# Designing a minibinder against HSPB2

The target was heat shock protein family B (small) member 2, or HSPB2, a member of the small heat shock protein family. The site combined a strand running through its cysteine, the neighbouring strands, and a proline-rich loop carrying a tryptophan near the N-terminus.

Target sequence: PSALRPPSWRDRGASELRLSEGKFQAFLDVSHFTPDEVTVRTVDNLLEVSARHPQRLDRHGFVSREFCRTYVLPADVDPWRVRAALSHDGILNLEAPR

Starting binder, 82 residues: LKKKYYAYLQIWDKYDEDNLLKEEYLGEVESKKEKIKIILEVAKKYNLILLELIEEGPFIYMKIEDQPEYADKVFIIRFEEN

Co-folded model of the target and the binder:
Amino acid sequence: PSALRPPSWRDRGASELRLSEGKFQAFLDVSHFTPDEVTVRTVDNLLEVSARHPQRLDRHGFVSREFCRTYVLPADVDPWRVRAALSHDGILNLEAPR
Amino acid sequence: LKKKYYAYLQIWDKYDEDNLLKEEYLGEVESKKEKIKIILEVAKKYNLILLELIEEGPFIYMKIEDQPEYADKVFIIRFEEN
Repeated sequence: PSALRPPSWRDRGASELRLSEGKFQAFLDVSHFTPDEVTVRTVDNLLEVSARHPQRLDRHGFVSREFCRTYVLPADVDPWRVRAALSHDGILNLEAPR
Repeated sequence: LKKKYYAYLQIWDKYDEDNLLKEEYLGEVESKKEKIKIILEVAKKYNLILLELIEEGPFIYMKIEDQPEYADKVFIIRFEEN
């Protein structure tokens, strides 16, 4: 049967999106990944963040992780002006002028 | 040799995770490009102001801007592998 249920959406706090009059901002927790395991790219007005790491030992055992998160840039944002910076605490900061 | 997925739109009650309000078959997709296309078609059909796509397993959560007509709803697309 195809009646599968999605994971709970009440606890989705890994990403914060801030849309203000002059700025697009997004904050994404990628602390499980090293910087070289995170890819940021744009396709048209879609800002895609993907991350993958191979199976490795950590506090949860031998695990591999991957995800893909896509932000829809407002129409007044130039995708070529999007900047990404990774903080020391593993938060990816994405921003662009509007 | 590409994998084929069957796409289903699910609209849930935001405040009752056991209450699926609607499920609609959207068609078949074989690529990421086709997945994105079908997601954007759903956004257009329902006049959703789409902000973010959050993928978790076979599900994509469509995060939308606050719109009064959908303040109590959650839009999710499930991709079922054939």

Every structure and binding outcome here was computed, and none was measured.

At the start, the binder's third strand paired with the target's backbone at T70 and V72, while binder W12, F59, V74 and I76 gathered around the target's P6, P7 and W9. Each variant was compared with the best design so far, which I call the template. All changes are in the binder.

## The third strand and the W9 patch

The E56S+R78K variant was predicted to perform like the template, and was set aside. On the third strand, serine kept E56's contact with target P7 but lost its salt bridge to target R12. Binder R78 had only grazed the target's N-terminus, and lysine made no lasting contact. That salt bridge therefore looked dispensable.

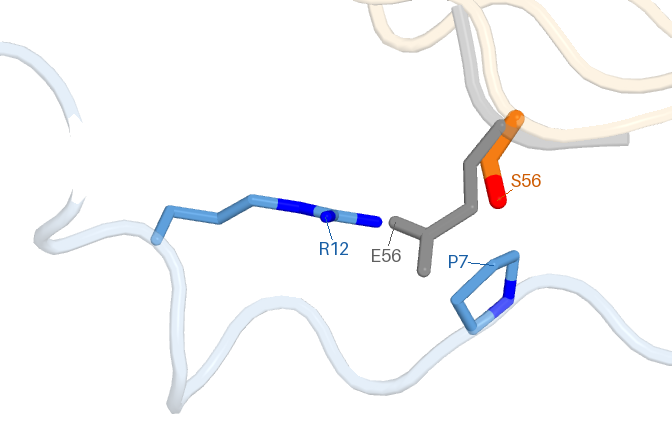
E56S beside target P7 and R12, with the old side chain gray, the new one orange and target residues blue. Here and below, any dashes link polar atoms that lie close in one sampled model; some don't hold up in repeat predictions, and the text doesn't count them.

The model suggested that W12I+E52V left affinity lower than before. Isoleucine on the first strand lost W12's contacts with target P6 and W9. Valine still touched target Y71, but could not replace E52's salt bridge to R69 or hydrogen bond to S15. Either loss could explain the drop, and the template stayed.

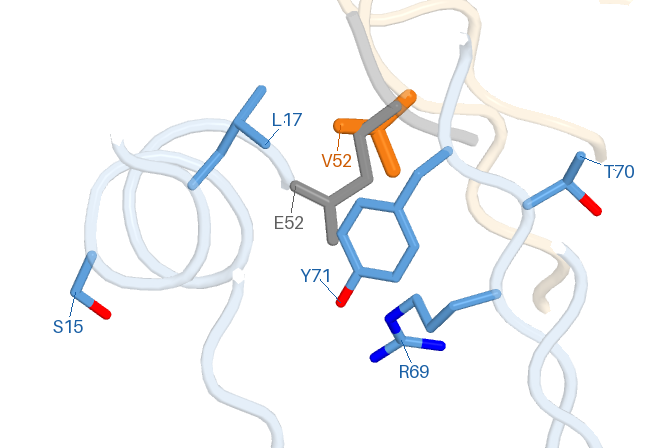
E52V with target S15, R69 and Y71.

After K14R+E55D, predicted affinity held, and neither change was kept. In the binder's loop, arginine made the same backbone hydrogen bond to target W9 as lysine had. Aspartate paired with the backbone of target C68, which E55 had only brushed, but this brought no evident benefit.

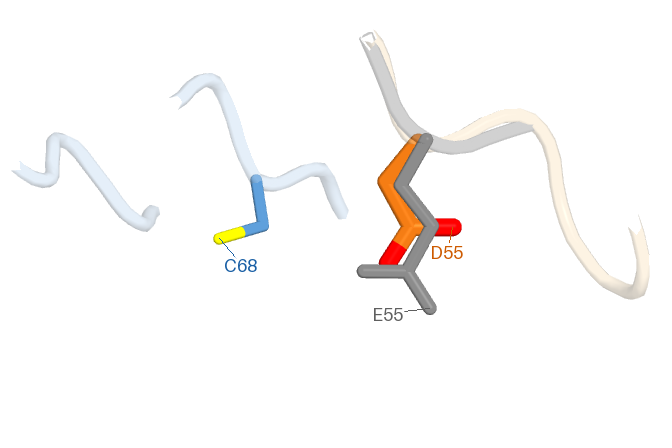
E55D next to target C68.

With E52Q+E56L, the modelled binder held the target less firmly. Glutamine stayed against target Y71 and hydrogen bonded to E16 instead of S15, but had no charge to offer R69. Leucine touched target P7 and R12 without a salt bridge. Since serine had been tolerated at 56, I suspect the lost charge at 52, though leucine may have contributed.

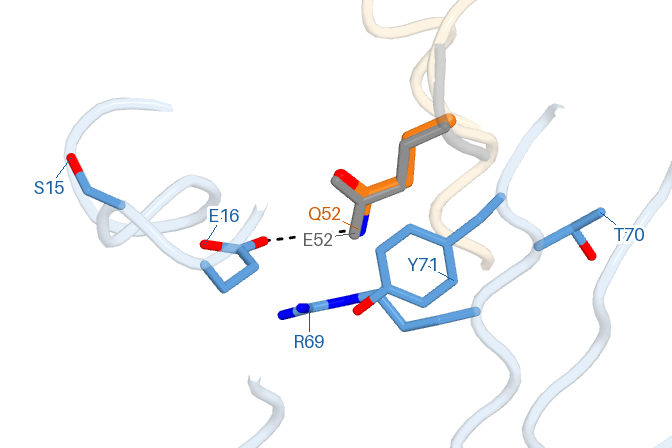
E52Q among target S15, E16, R69 and Y71.

W12T+R78N underperformed the template in the prediction. Threonine lost the contacts with target P6 and W9, and the nearby binder loop lost contacts with W9 and R10. Asparagine, like R78, only skimmed the target's N-terminus. The missing tryptophan ring seemed the likelier cause.

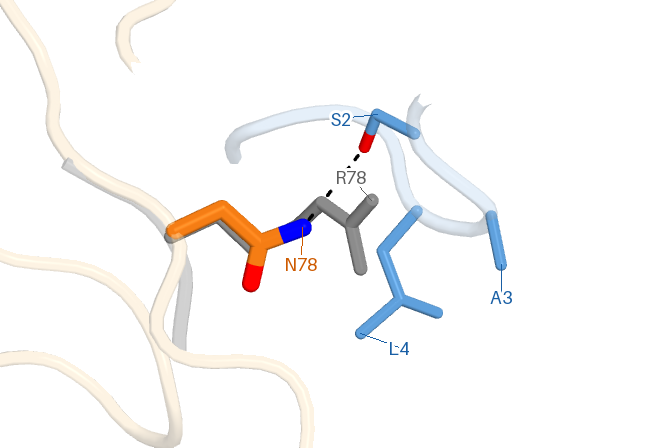
R78N near target S2, A3 and L4.

## The third and fourth strands

The model put affinity higher for L53F+E65K, which became the template. Phenylalanine kept leucine's backbone pairing and side-chain contact with target T70, while binder loop position 65 stayed off the target. A larger ring could plausibly cover more surface beside the paired strands, but the contacts did not clearly explain the gain.

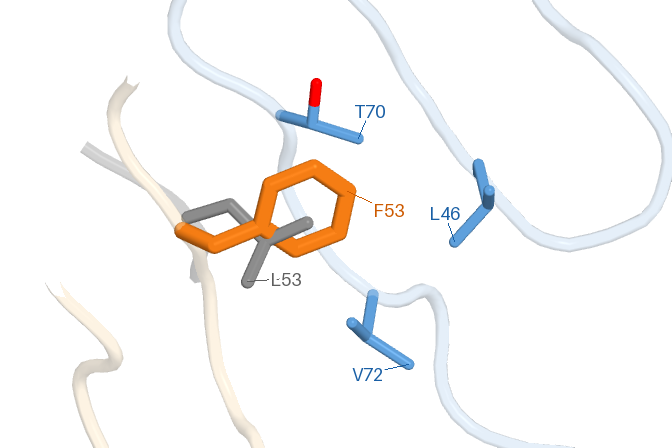
L53F with target L46, T70 and V72.

As a result of E17I+E52K, predicted affinity fell sharply, and the binder could no longer be placed reliably. In the template, binder E17 had formed a salt bridge with target R5 and a hydrogen bond with S8, and E52 had paired with R69. Removing both acids and putting a positive charge near R69 probably clashed with this arginine-rich site.

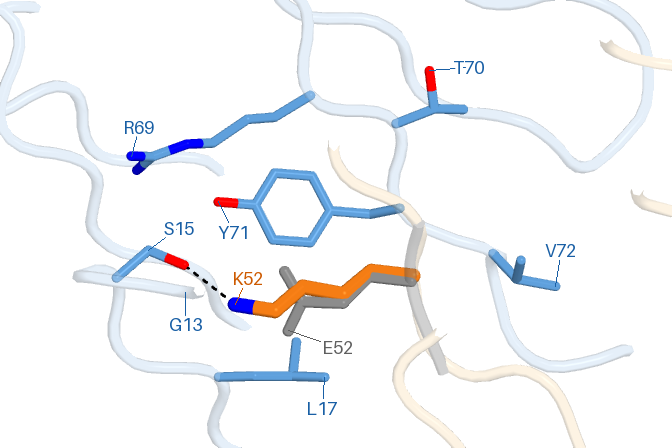
E52K with target S15, R69 and Y71.

With F53L+F59W, the binder was expected to hold the target less firmly. On the fourth strand, tryptophan extended F59's contacts from target P6 and P7 to L4 and R5, while leucine kept the pairing with T70. The wider contact did not pay off, perhaps because the ring at 53 was gone.

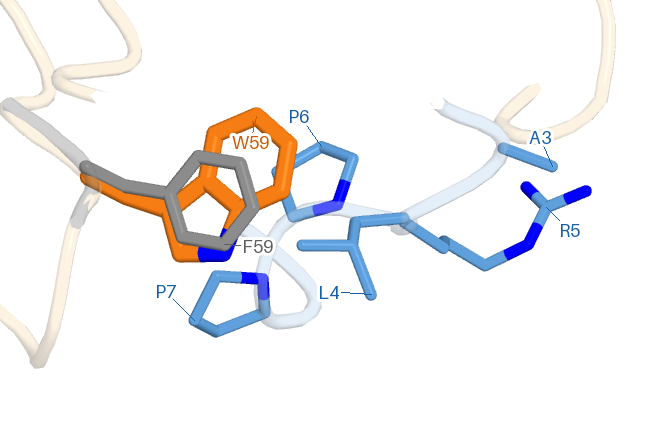
F59W along target L4, R5, P6 and P7.

L50Y+Y61M fell far below the template in the prediction, with no trustworthy binding arrangement. Binder L50, just before the third strand, had rested on target V72, and Y61 on the fourth strand had met target W9. Tyrosine may have been too bulky, or methionine a poor substitute for a ring, but the two could not be separated.

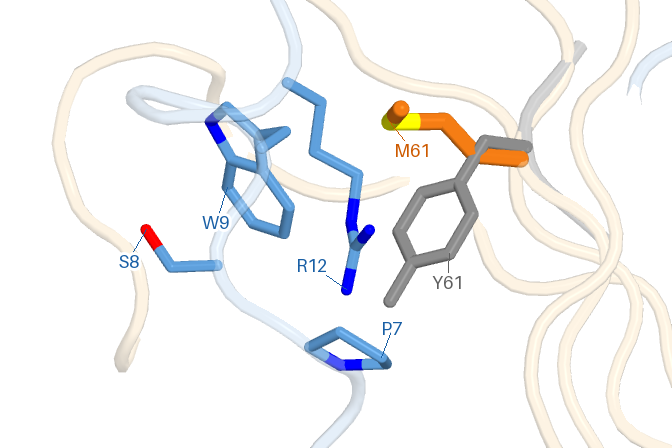
Y61M near target P7, S8, W9 and R12.

The model suggested that I54V+K63I raised affinity, and both were carried forward. Valine touched target R69 as I54 had. On the fourth strand, K63 had put a positive charge close to that arginine, whereas isoleucine only grazed it, so relief of repulsion was a plausible explanation. Binder W12 also gained contact with target R5, and Y61 with P6.

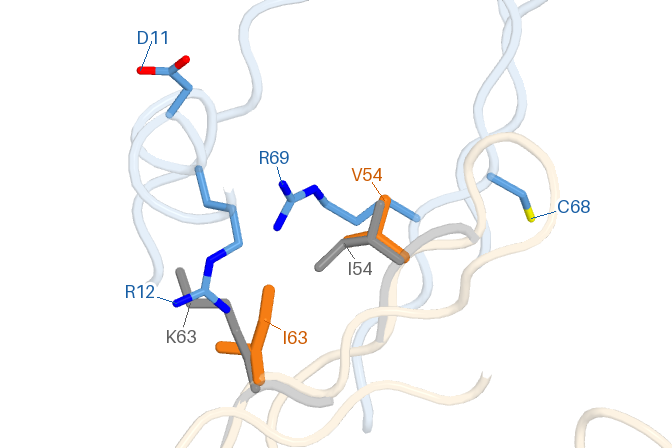
I54V and K63I with target R12, C68 and R69.

## The loops and the sheet around the paired strands

Following P58G+M62F, computed affinity increased, making this the new template. Binder P58 had just brushed target L4 from the turn before the fourth strand. Neither glycine nor the fourth-strand residue at 62, old or new, held a lasting target contact, though binder E56 now met target F67. The turn or core may have settled differently, but the contacts left the gain largely unexplained.

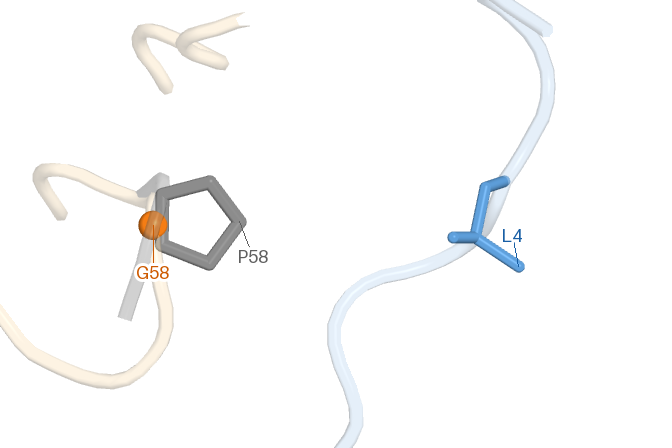
P58G near target L4.

With D16N+F53W, the modelled binder held the target just as firmly, so the template stayed. Binder loop position 16 remained off the target. F53 by now lay against target L46 and T70, and tryptophan kept those contacts and the backbone pairing. Binder L50 lost touch with target V72, but the larger ring appeared to be tolerated.

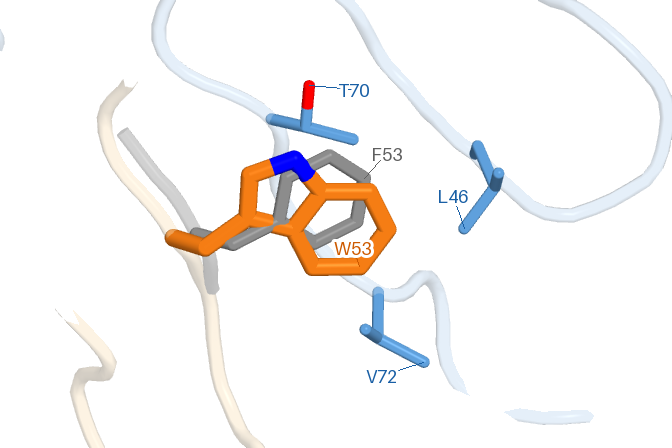
F53W with target L46, T70 and V72.

D16N+V54I was predicted to match the template and was not adopted. Position 16 again made no lasting contact, and isoleucine met target R69 just as valine had. Since restoring I54 cost nothing evident, K63I had probably supplied the earlier gain from that pair.

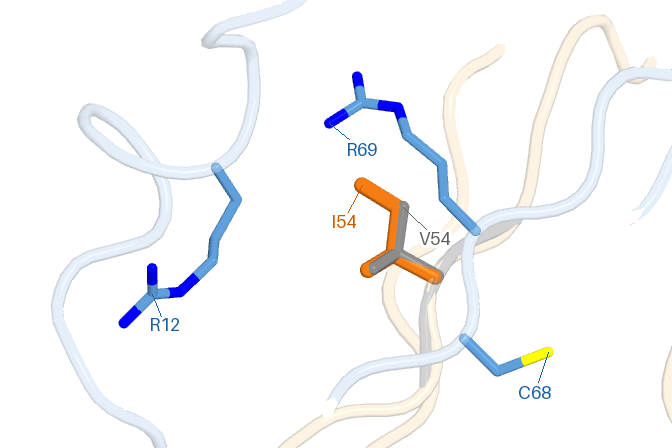
V54I beside target R12, C68 and R69.

The model left affinity for F53L+E55K far lower than before. Leucine still paired with target T70 and touched V72, but lost L46. Lysine lost E55's backbone bond to target C68. The whole binder shifted, with L51 leaving target L17 and L50 leaving V72. This fitted a preference for a ring at 53, although the charge reversal could also have been responsible.

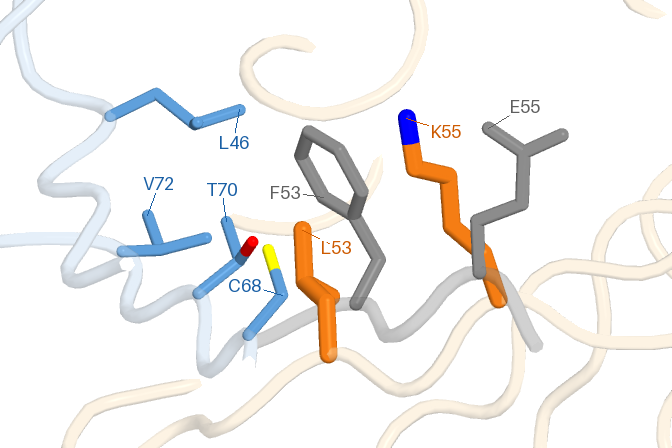
F53L and E55K with target L46, C68, T70 and V72.

## The outer contacts of the sheet

After Y6K+R78E, expected affinity held, and the template was unchanged. These positions, on the binder's first and fifth strands, had no lasting target contact before or after, which may be why they tolerated different charges. Binder Y61 lost contact with target W9 without an evident penalty.

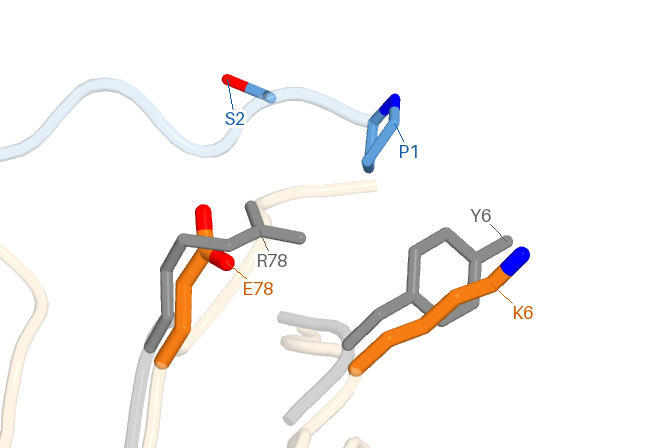
R78E and Y6K with target P1 and S2.

With E17Y+V74Y, the binder was predicted to hold the target about as firmly, and neither change was kept. Binder Y17 gave up the salt bridge E17 now made with target R10, but lay against R5 and W9. On the fifth strand, Y74 met target W9 as valine had, while binder W12 and I76 lost contact with it. The new rings seemed to trade one set of contacts for another.

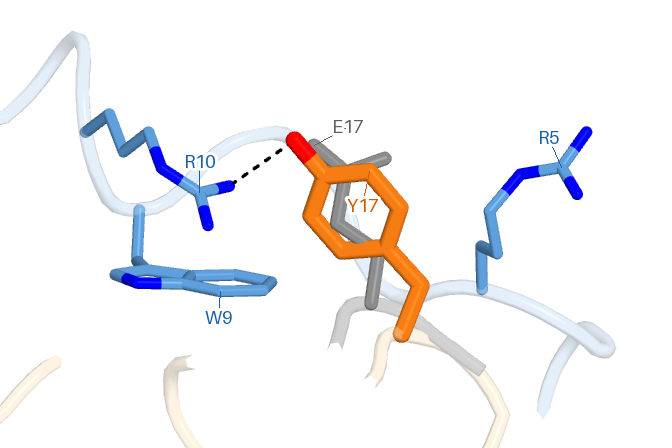
E17Y with target R5, W9 and R10.

L51V+E56D came out below the template in the prediction. Valine kept L51's contact with target L17 and its backbone pairing with V72. Aspartate left target F67 and formed a salt bridge with R12. Shorter side chains may have fitted less closely, and the salt bridge did not compensate.

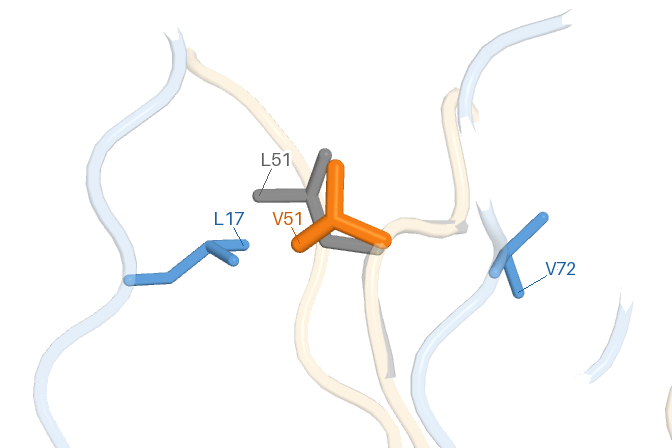
L51V with target L17 and V72.

The model suggested that W12Y+L51Y lowered affinity, so the template stood. Binder Y12 kept target W9 but lost P6. Y51 retained L17 and the V72 pairing and reached target L19, while binder L50 lost V72 and Y61 lost W9. Incomplete cover of the proline patch or crowding at 51 could each account for the result.

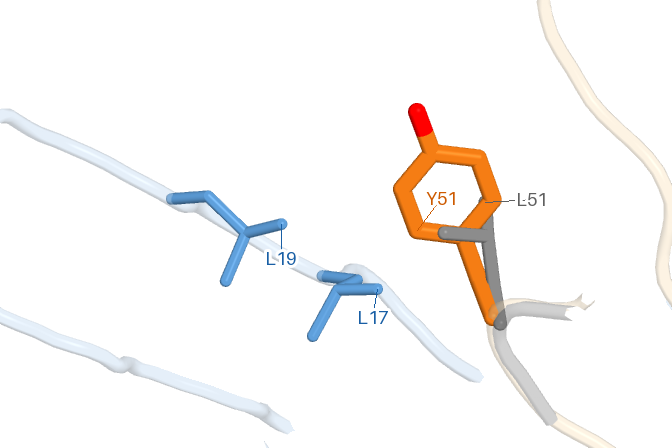
L51Y with target L17 and L19.

## The whole interface

The best design carried L53F+I54V+P58G+M62F+K63I+E65K. It was predicted to bind far better than the start, with a confidently modelled interface.

Final binder: LKKKYYAYLQIWDKYDEDNLLKEEYLGEVESKKEKIKIILEVAKKYNLILLEFVEEGGFIYFIIKDQPEYADKVFIIRFEEN

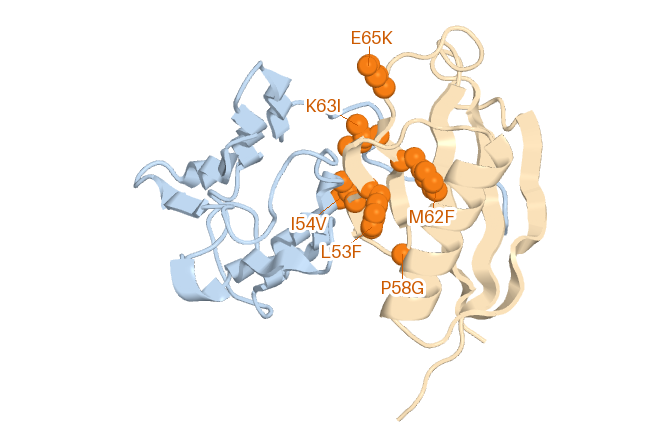
The final complex, with the target pale blue, the binder pale orange and side chains that differ from the start as orange spheres.

Changes always came in pairs, so the preferences at single positions remain inferences. The predictions favored a binder strand whose residues 51, 53 and 55 paired with the backbone of target V72, T70 and C68. Along it, they favored leucines at 50 and 51 against target V72 and L17, and phenylalanine or tryptophan at 53 over L46 and T70. Target R69 was best met by glutamate at 52, valine or isoleucine at 54, and an uncharged residue at 63.

At the target's P6, P7 and W9, the predictions favored tryptophan at binder position 12, supported by F59, Y61, V74 and I76. Glycine at 58 and phenylalanine at 62 helped as a pair, apparently indirectly. Binder positions 6, 16 and 78 looked permissive, and a salt bridge to target R12 seemed unnecessary.

The changes to avoid, going by these predictions, were shrinking W12, removing the acid at 52, returning 53 to leucine, and placing lysine at 52, 55 or 63, on or beside the strand that meets target R69.